The starting design was an antibody Fv modelled against YagA, a protein from Enterobacterales.

Target: MKVLTFKNDTVSVGDVFVSSWGYEQTNVTFYQVLSVHGKKTVTVREIRANSEYTDSMVGFKTPVLNDFTGECFKRQIKDFGDELAIKIEDFETAYKTLPEEKHRFSSYY

Starting design: VH: QVQLVQSGAEVKKPGASVKVSCKASGYPFTPHFIEWVRQAPRQGLEWMGEIFANSGFTRLNQKFKDRVTMTRDTSTSTVYMELSSLRSEDTAVYYCARSRPSGEFDYWGQGTLVTVSS VL: DIVMTQTPLSLSVTPGQPASISCRSSQSLELSVNYNLLYWYLHKPGQPPQLLIYEATKRYSGVPDRFSGSGSGTDFTLKISRVEAEDVGVYYCMQIWSSPYTFGGGTKVEIK

The two are predicted to dock like this:
């Protein structure tokens, strides 16, 4: 099974990346690695999330593995040293996370 | 490795403003919050607020809402905290910290002493 | 605001002896079973605060196993099984259940 190797981490099929983005709210979006290519390229696809709330509009999200939505796309991994990331859009960068890590979000207006 | 490097100590007069910088490195800046915490002499830690590096959105402790402004510059991976209308009780060490998505403040800046004296 | 109450305010401990610090919140911090939004920090003299325990019970990377966190809901405990000279400082609990995030008043640990 192919694994991409970086200074302090690796990336393999099934690994999860998470972005946190938004204007007056914090949106959390998860992406799962479908395939790896070359030295630093992945194909990823958005996956759905579970939400746990502390307030009606504030809480934590976790990924639902293999619950894909949207289209897949290719990105190159950037190694920041302590974290690995992919750029989704100009306003959205996703970094590697463990599937069990909870990610706070808000939907305040 | 994650580092948060803060600007140097400042001495200010009552009524002035102070702007403390916090430069981040070693991780992707934009998808993370930076927290600001202060400690006055002989007092505990006090959360001042946080800024989302992506958008510049802030949540501020209402105690400081009218006097604190937090901004960031994504091109330099730097956040700023400005406290206005300074009083002697604002004399404190001011820290920036990165928060993990699960809520822990895992990396802290070295602290910036702000002294407000007449 | 969520009030975080720490006891005792200070401890003077013989080296090698245990220490126990209590933190009580004015409301539950339990998000789900075994998941509490409660954190412990140590503030040593001349250093920035450092993370010890996250999510009430999980030791942060590099934190010695003599530190342990326990509790849930409104009552939390930090224990040091054998206090060493390097453990001197002020210990703080913190909640992130809601803004403003609040710290306990601190517990100063000293060596006798």
């Amino acid at each position: 099974m192919k694994v991409l190797t970086f200074k302090n981490d690796t990336v393999s099929v099934g690994d999860v990346f998470v972005s946190s983005w938004g204007y007056e709210q914090t949106n959390v979006t998860f992406y799962q690695v479908l395939s790896v290519h070359g030295k630093k390229t992945v194909t990823v696809r958005e996956i759905r999330a579970n939400s746990e709330y502390t307030d009606s509009m504030v809480g934590f999200k976790t990924p639902v593995l293999n619950d894909f939505t949207g289209e897949c796309f290719k990105r190159q991994i950037k190694d920041f040293g302590d974290e690995l990331a992919i750029k989704i859009e100009d306003f959205e960068t996703a970094y590697k996370t463990l599937p069990e890590e909870k990610h706070r979000f808000s939907s305040y207006y | 490795q994650v580092q948060l490097v803060q600007s140097g100590a400042e001495v200010k007069k009552p009524g002035a403003s102070v702007k403390v910088s916090c430069k981040a490195s070693g991780y992707p800046f934009t998808p993370h919050f930076i927290e600001w915490v202060r400690q006055a002499p002989r007092q505990g830690l006090e959360w001042m607020g946080e800024i989302f590096a992506n958008s510049g959105f802030t949540r501020l402790n209402q105690k400081f809402k009218d006097r604190v402004t937090m901004t960031r510059d994504t091109s330099t991976s730097t956040v700023y905290m400005e406290l206005s209308s300074l009083r002697s009780e604002d004399t404190a060490v001011y820290y920036c910290a990165r928060s993990r998505p699960s809520g822990e403040f895992d990396y802290w800046g070295q602290g910036t002493l702000v002294t407000v004296s007449s | 605001d969520i009030v975080m109450t720490q006891t005792p305010l200070s401890l003077s401990v013989t080296p090698g002896q245990p220490a126990s610090i209590s933190c009580r919140s004015s409301q539950s911090l339990e998000l789900s079973v075994n998941y509490n939004l409660l954190y412990w920090y140590l503030h040593k003299p001349g250093q920035p605060p450092q993370l010890l325990i996250y999510e009430a019970t999980k030791r942060y990377s590099g934190v010695p196993d003599r530190f342990s966190g326990s509790g849930s809901g409104t009552d939390f405990t930090l224990k040091i099984s054998r206090v060493e000279a390097e453990d001197v400082g002020v210990y703080y609990c913190m909640q992130i259940w809601s803004s403003p995030y609040t710290f306990g008043g601190g517990t100063k640990v000293e060596i006798k």

All structures and outcomes here were computed, and none came from an assay. Numbering runs sequentially along each chain.

The design surrounded target R104, with heavy-chain E35 and E50 forming salt bridges to it. Heavy-chain CDR3 arginines met target E83 and E101, heavy-chain CDR2 covered the stretch around target W21, and the light chain rested against target T54, F60 and K102.

Trial 1 changed heavy-chain F to T at position 52, which lay against target S20 and W21, and R to H at position 100, which paired with target E83 and E101. Once these edits were introduced, the predicted interaction weakened. No reliable pose emerged, so contacts could not explain why.

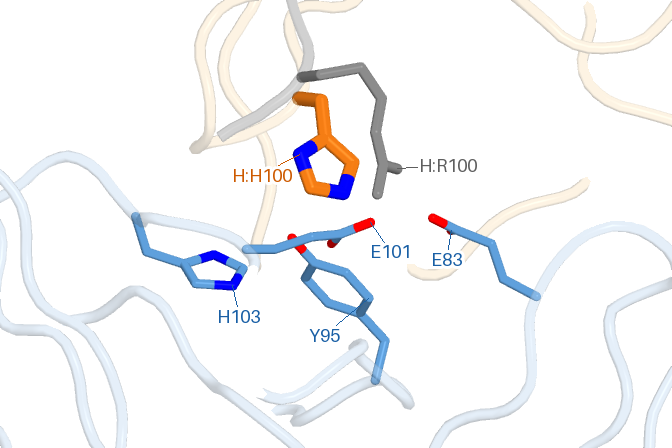
Heavy-chain R to H at position 100 near target E83 and E101, with the old side chain gray, the new orange and the target blue. The close-ups each come from a single predicted structure, whose polar contacts are dashed; only those that persist from model to model count as bonds in the text.

Trial 2 changed heavy-chain F to L at position 52, beside target S20 and W21, and N to Q at position 54, which touched target W21 and hydrogen-bonded to the F91 backbone. The prediction classed this mutant as affinity-enhancing, making it the running best. Leucine kept phenylalanine's contacts, while glutamine added a bond to the target G22 backbone, perhaps through its longer reach. Either edit could have been responsible.

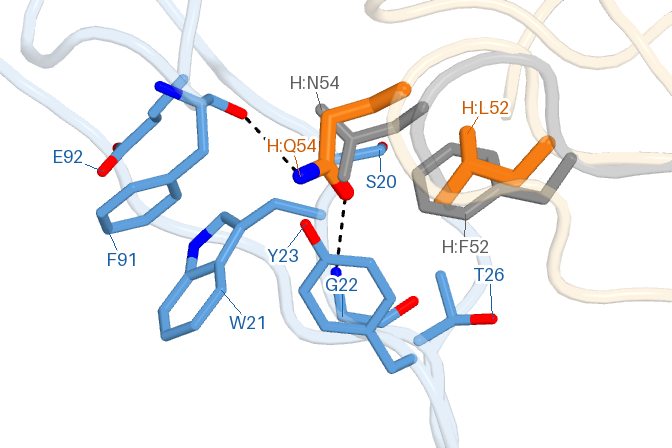
Heavy-chain F to L at position 52 and N to Q at position 54, near target W21, G22 and F91.

Trial 3 changed heavy-chain P to A at position 31, a CDR1 residue resting on target T93 and Y95. When it came to this edit, predicted binding stayed about where it was, and proline remained. Alanine kept only the Y95 contact, suggesting the ring was dispensable.

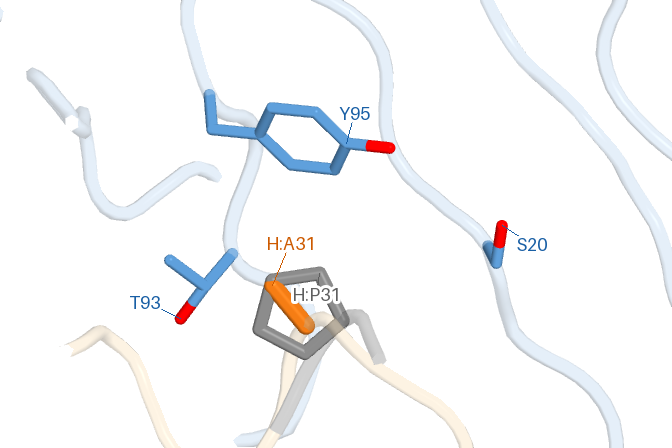
Heavy-chain P to A at position 31, near target T93 and Y95.

Trial 4 changed that same heavy-chain P to N at position 31, and light-chain L to F at position 37, against target F60. With both introduced, the modelled interaction weakened sharply. Asparagine bonded to the target backbone at V18 and T93, and phenylalanine still touched F60, so the contacts offered no clear explanation.

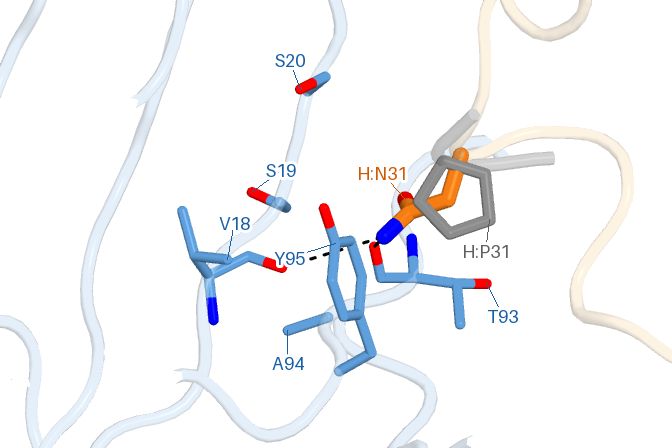
Heavy-chain P to N at position 31, near target V18, T93 and Y95.

Trial 5 changed heavy-chain R to L at position 100, the partner of target E83 and E101, and light-chain L to Y at position 37, beside target F60. The computed classification was strongly affinity-reducing. The pose was too uncertain to read, though losing a positive charge beside two acids plausibly contributed.

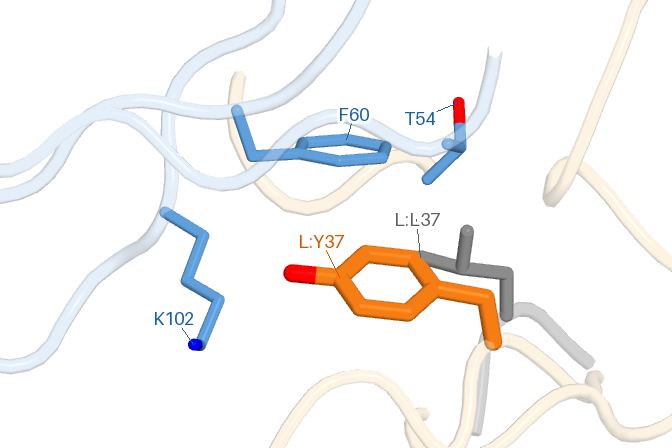
Light-chain L to Y at position 37, near target F60.

Trial 6 changed heavy-chain P to D at position 28, nestled against target F80, E83 and A85, and R to Y at position 98, salt-bridged to target D82 and E83. For this pair, predicted binding got worse. Aspartate touched only F80, and tyrosine just grazed E83. Making the binder more negative probably suited this acidic loop poorly.

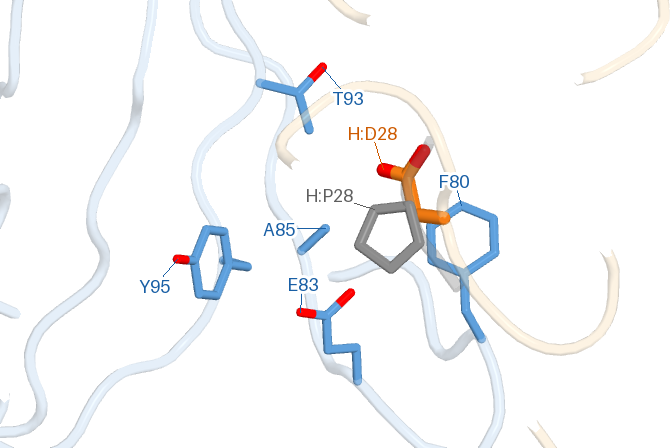
Heavy-chain P to D at position 28, near target F80, E83 and A85.

Trial 7 changed heavy-chain S to G at position 99, in CDR3, where serine hydrogen-bonded to target R104. Once glycine was in, the predicted interaction strengthened, giving a new running best. Glycine hardly met R104, but heavy-chain F33 packed against that arginine and the heavy-chain R100 backbone bonded to it. Glycine's flexibility may have let the loop settle.

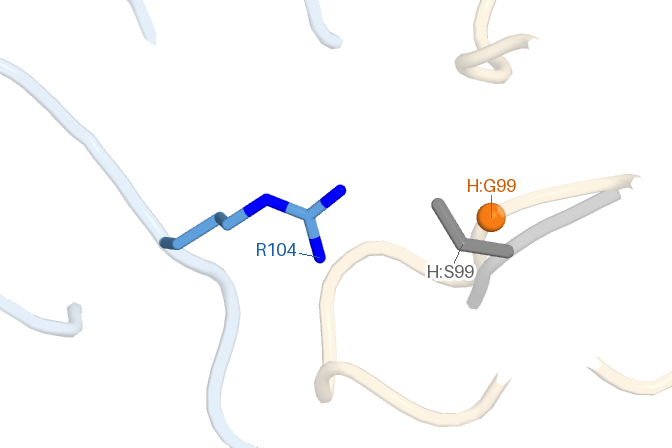
Heavy-chain S to G at position 99, near target R104.

Trial 8 changed heavy-chain Q to D at position 54, which contacted target W21, G22 and F91, and light-chain W to I at position 97, which packed against and bonded to target T54. This mutant was predicted to be strongly affinity-reducing. Aspartate lost F91 and isoleucine scarcely reached T54, so both replacements may have been too short.

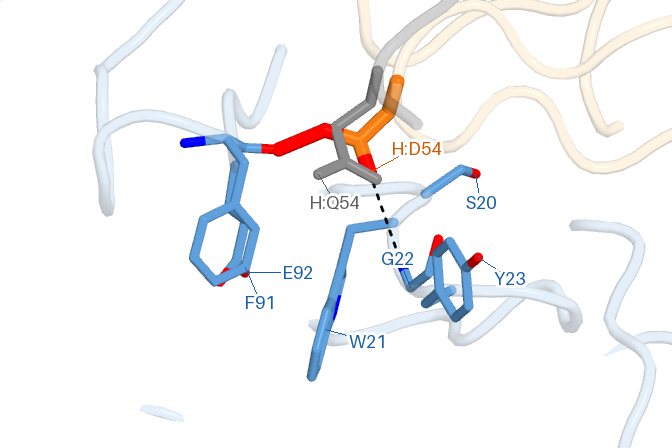
Heavy-chain Q to D at position 54, near target W21, G22 and F91.

Trial 9 changed heavy-chain S to D at position 102, where serine hydrogen-bonded to target E101. Here, modelled binding got much worse. Aspartate left E101 and made only a backbone bond to target K102, likely because the two acids repelled each other.

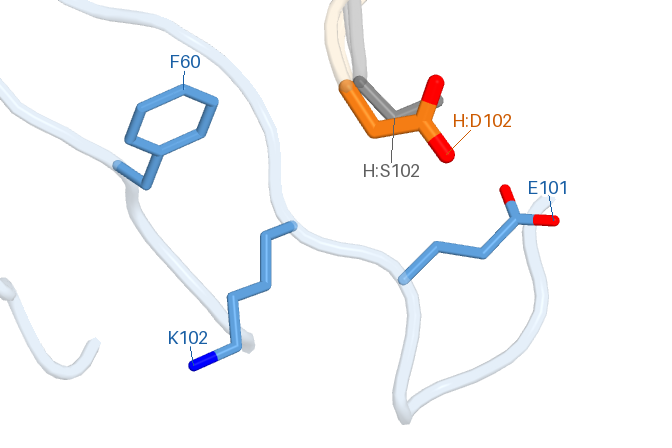
Heavy-chain S to D at position 102, near target E101 and K102.

Trial 10 changed heavy-chain P to H at position 28, against target F80, E83 and A85. With histidine introduced, the predicted interaction persisted largely unaltered, and the running best stood. Histidine gave up A85 but bonded to target D82 and Y95, apparently an even trade.

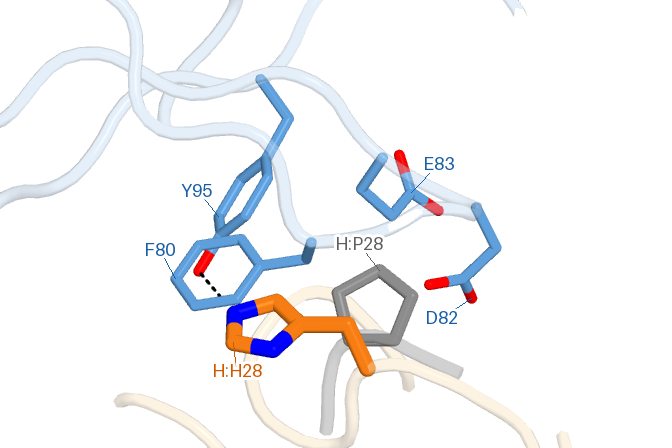
Heavy-chain P to H at position 28, near target F80, D82 and Y95, with the old binder overlaid on the new pose.

Trial 11 changed heavy-chain R to I at position 100, which engaged target E83, E101 and R104, and S to K at position 102, another partner of target E101. The prediction classed the pair as strongly affinity-reducing. Isoleucine made no lasting contact, and lysine touched E101 without a salt bridge. The relocated charge seemingly could not replace arginine.

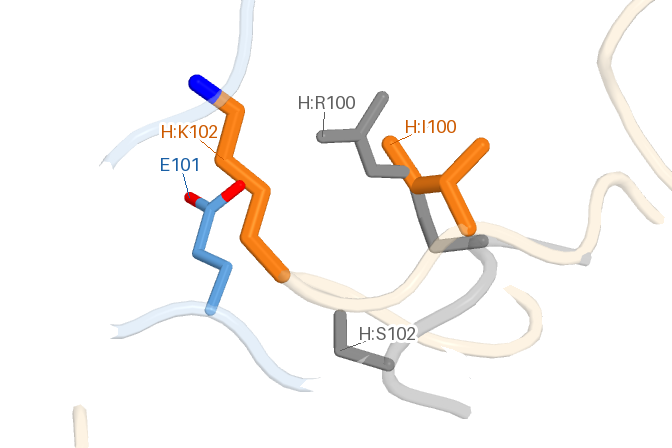
Heavy-chain R to I at position 100 and S to K at position 102, near target E101, with the old binder overlaid on the new pose.

Trial 12 changed heavy-chain H to L at position 32, which bonded to target E83 and leaned on Y95, and light-chain W to S at position 97, over target T54. When it came to these edits, predicted binding got far worse. Leucine kept Y95 but lost the hydrogen bond, and serine only brushed T54. Either loss could have mattered.

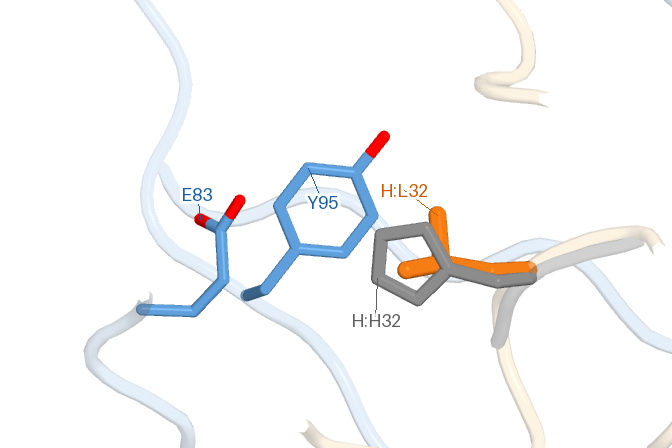
Heavy-chain H to L at position 32, near target E83 and Y95.

Trial 13 changed heavy-chain S to T at position 102, the serine bonded to target E101. Once threonine was introduced, the computed interaction strengthened, and this became the running best. Threonine dropped that bond but packed against target E101 and H103, suggesting its extra methyl group improved the fit.

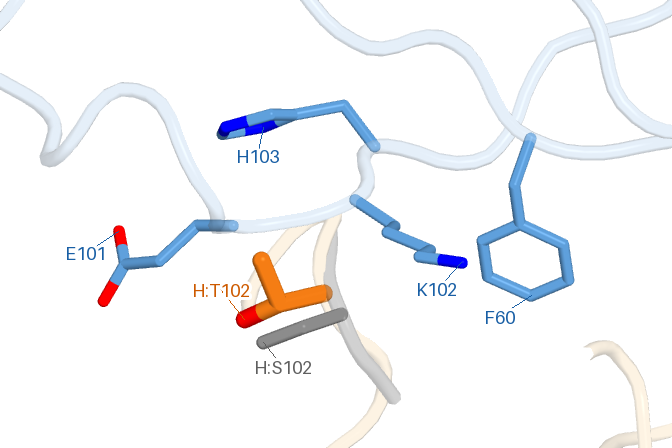
Heavy-chain S to T at position 102, near target E101 and H103.

Trial 14 changed heavy-chain P to H at position 31, on target T93 and Y95. The predicted classification was strongly affinity-reducing. Histidine held only Y95, and neighboring heavy-chain H32 lost its own contact there. Alongside the alanine and asparagine trials, this suggested limited room.

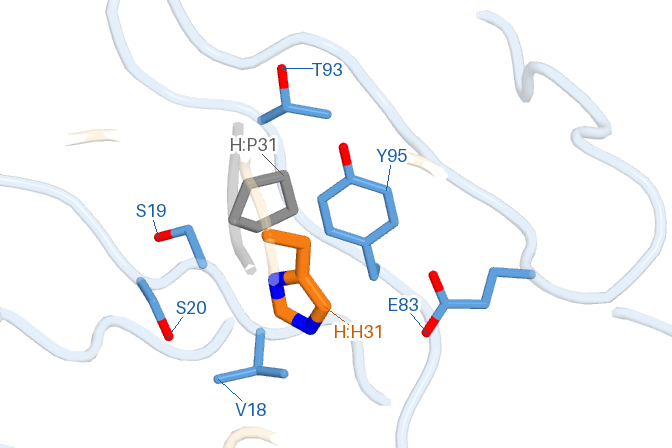
Heavy-chain P to H at position 31, near target T93 and Y95.

Trial 15 changed heavy-chain F to G at position 33, where the ring lay against target R104. For this edit, expected binding got much worse. Glycine made no stable contact, heavy-chain E35 lost its bridge to R104, and heavy-chain L52 left target S20 and W21. The ring probably braced the surrounding interface.

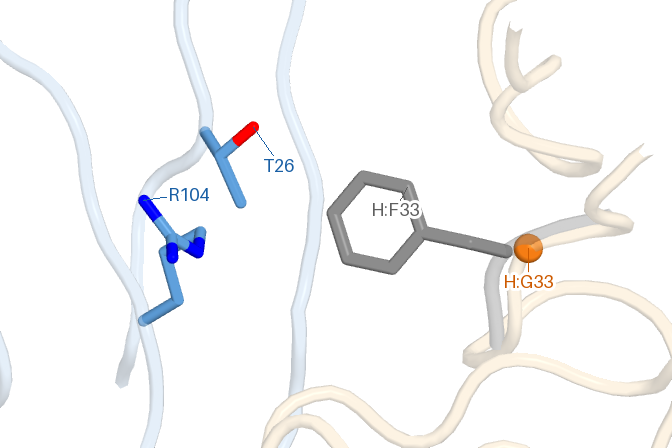
Heavy-chain F to G at position 33, near target T26 and R104.

Trial 16 changed heavy-chain P to A at position 31, on target T93 and Y95, and P to T at position 101, which touched target Y95 and H103 and bonded to the R104 backbone. With both introduced, the predicted interaction strengthened, and the running best took both. Alanine touched T93, while threonine added hydrogen bonds to Y95, H103 and, through its backbone, R104. Alanine alone had been neutral in an earlier design, making threonine the likelier cause.

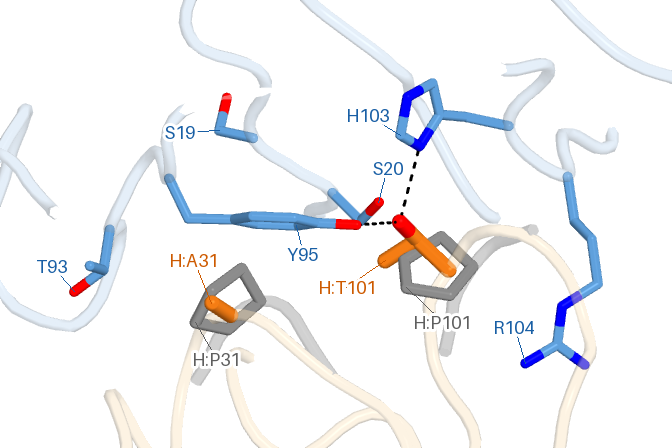
Heavy-chain P to A at position 31 and P to T at position 101, near target T93, Y95, H103 and R104.

Trial 17 changed heavy-chain Q to L at position 54, which touched target W21 and E92 and bonded to G22, and light-chain Y to W at position 101, which bonded to target R104. This mutant was computed to be strongly affinity-reducing. Leucine lay against target F91 and E92, and tryptophan only skimmed R104. The lost hydrogen bonds were a plausible cause.

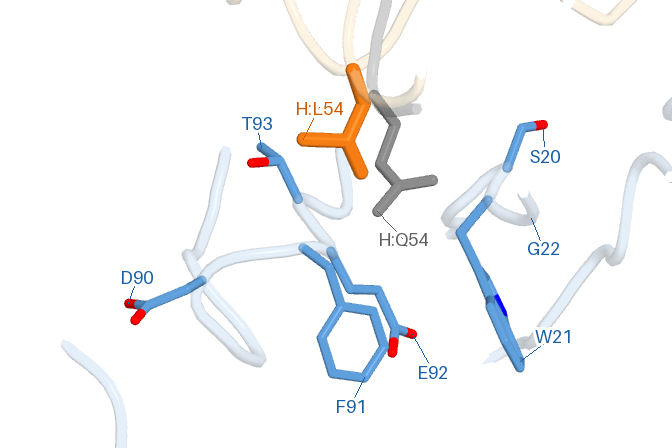
Heavy-chain Q to L at position 54, near target W21, G22, F91 and E92.

The overall best came from trial 16, carrying heavy-chain A31, L52, Q54, G99, T101 and T102. It was predicted to bind far better than the start, with a confidently modelled interface.

Best design: VH: QVQLVQSGAEVKKPGASVKVSCKASGYPFTAHFIEWVRQAPRQGLEWMGEILAQSGFTRLNQKFKDRVTMTRDTSTSTVYMELSSLRSEDTAVYYCARGRTTGEFDYWGQGTLVTVSS VL: DIVMTQTPLSLSVTPGQPASISCRSSQSLELSVNYNLLYWYLHKPGQPPQLLIYEATKRYSGVPDRFSGSGSGTDFTLKISRVEAEDVGVYYCMQIWSSPYTFGGGTKVEIK

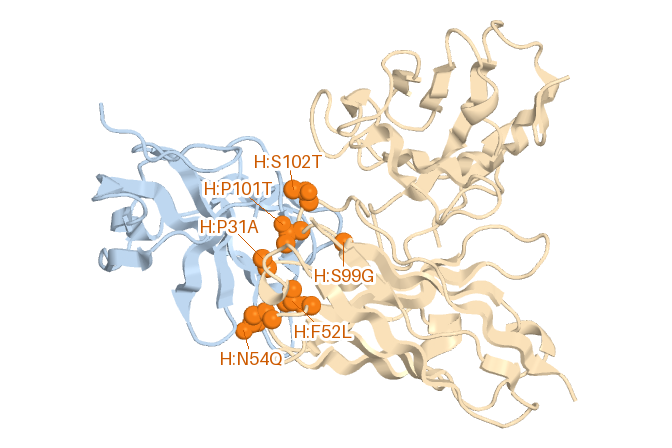
The whole complex, with the target pale blue, the binder pale orange and side chains that differ from the start as orange spheres.

The predictions favored a binder that enclosed target R104 with an aromatic ring at heavy-chain 33, alongside the acids at heavy-chain 35 and 50 and the tyrosine at light-chain 101. They favored meeting target E83 and E101 with heavy-chain R98, R100 and H32. Heavy-chain CDR3 did best with glycine at 99 and small, uncharged threonines at 101 and 102. Near target W21, heavy-chain L52 and Q54 were favored together.

The clearest things to avoid were bulk at heavy-chain 31, an acid at heavy-chain 102 and removal of the heavy-chain F33 ring. Aromatics at light-chain 37 and smaller replacements for light-chain W97 were also disfavored, though these were only ever tried alongside other edits.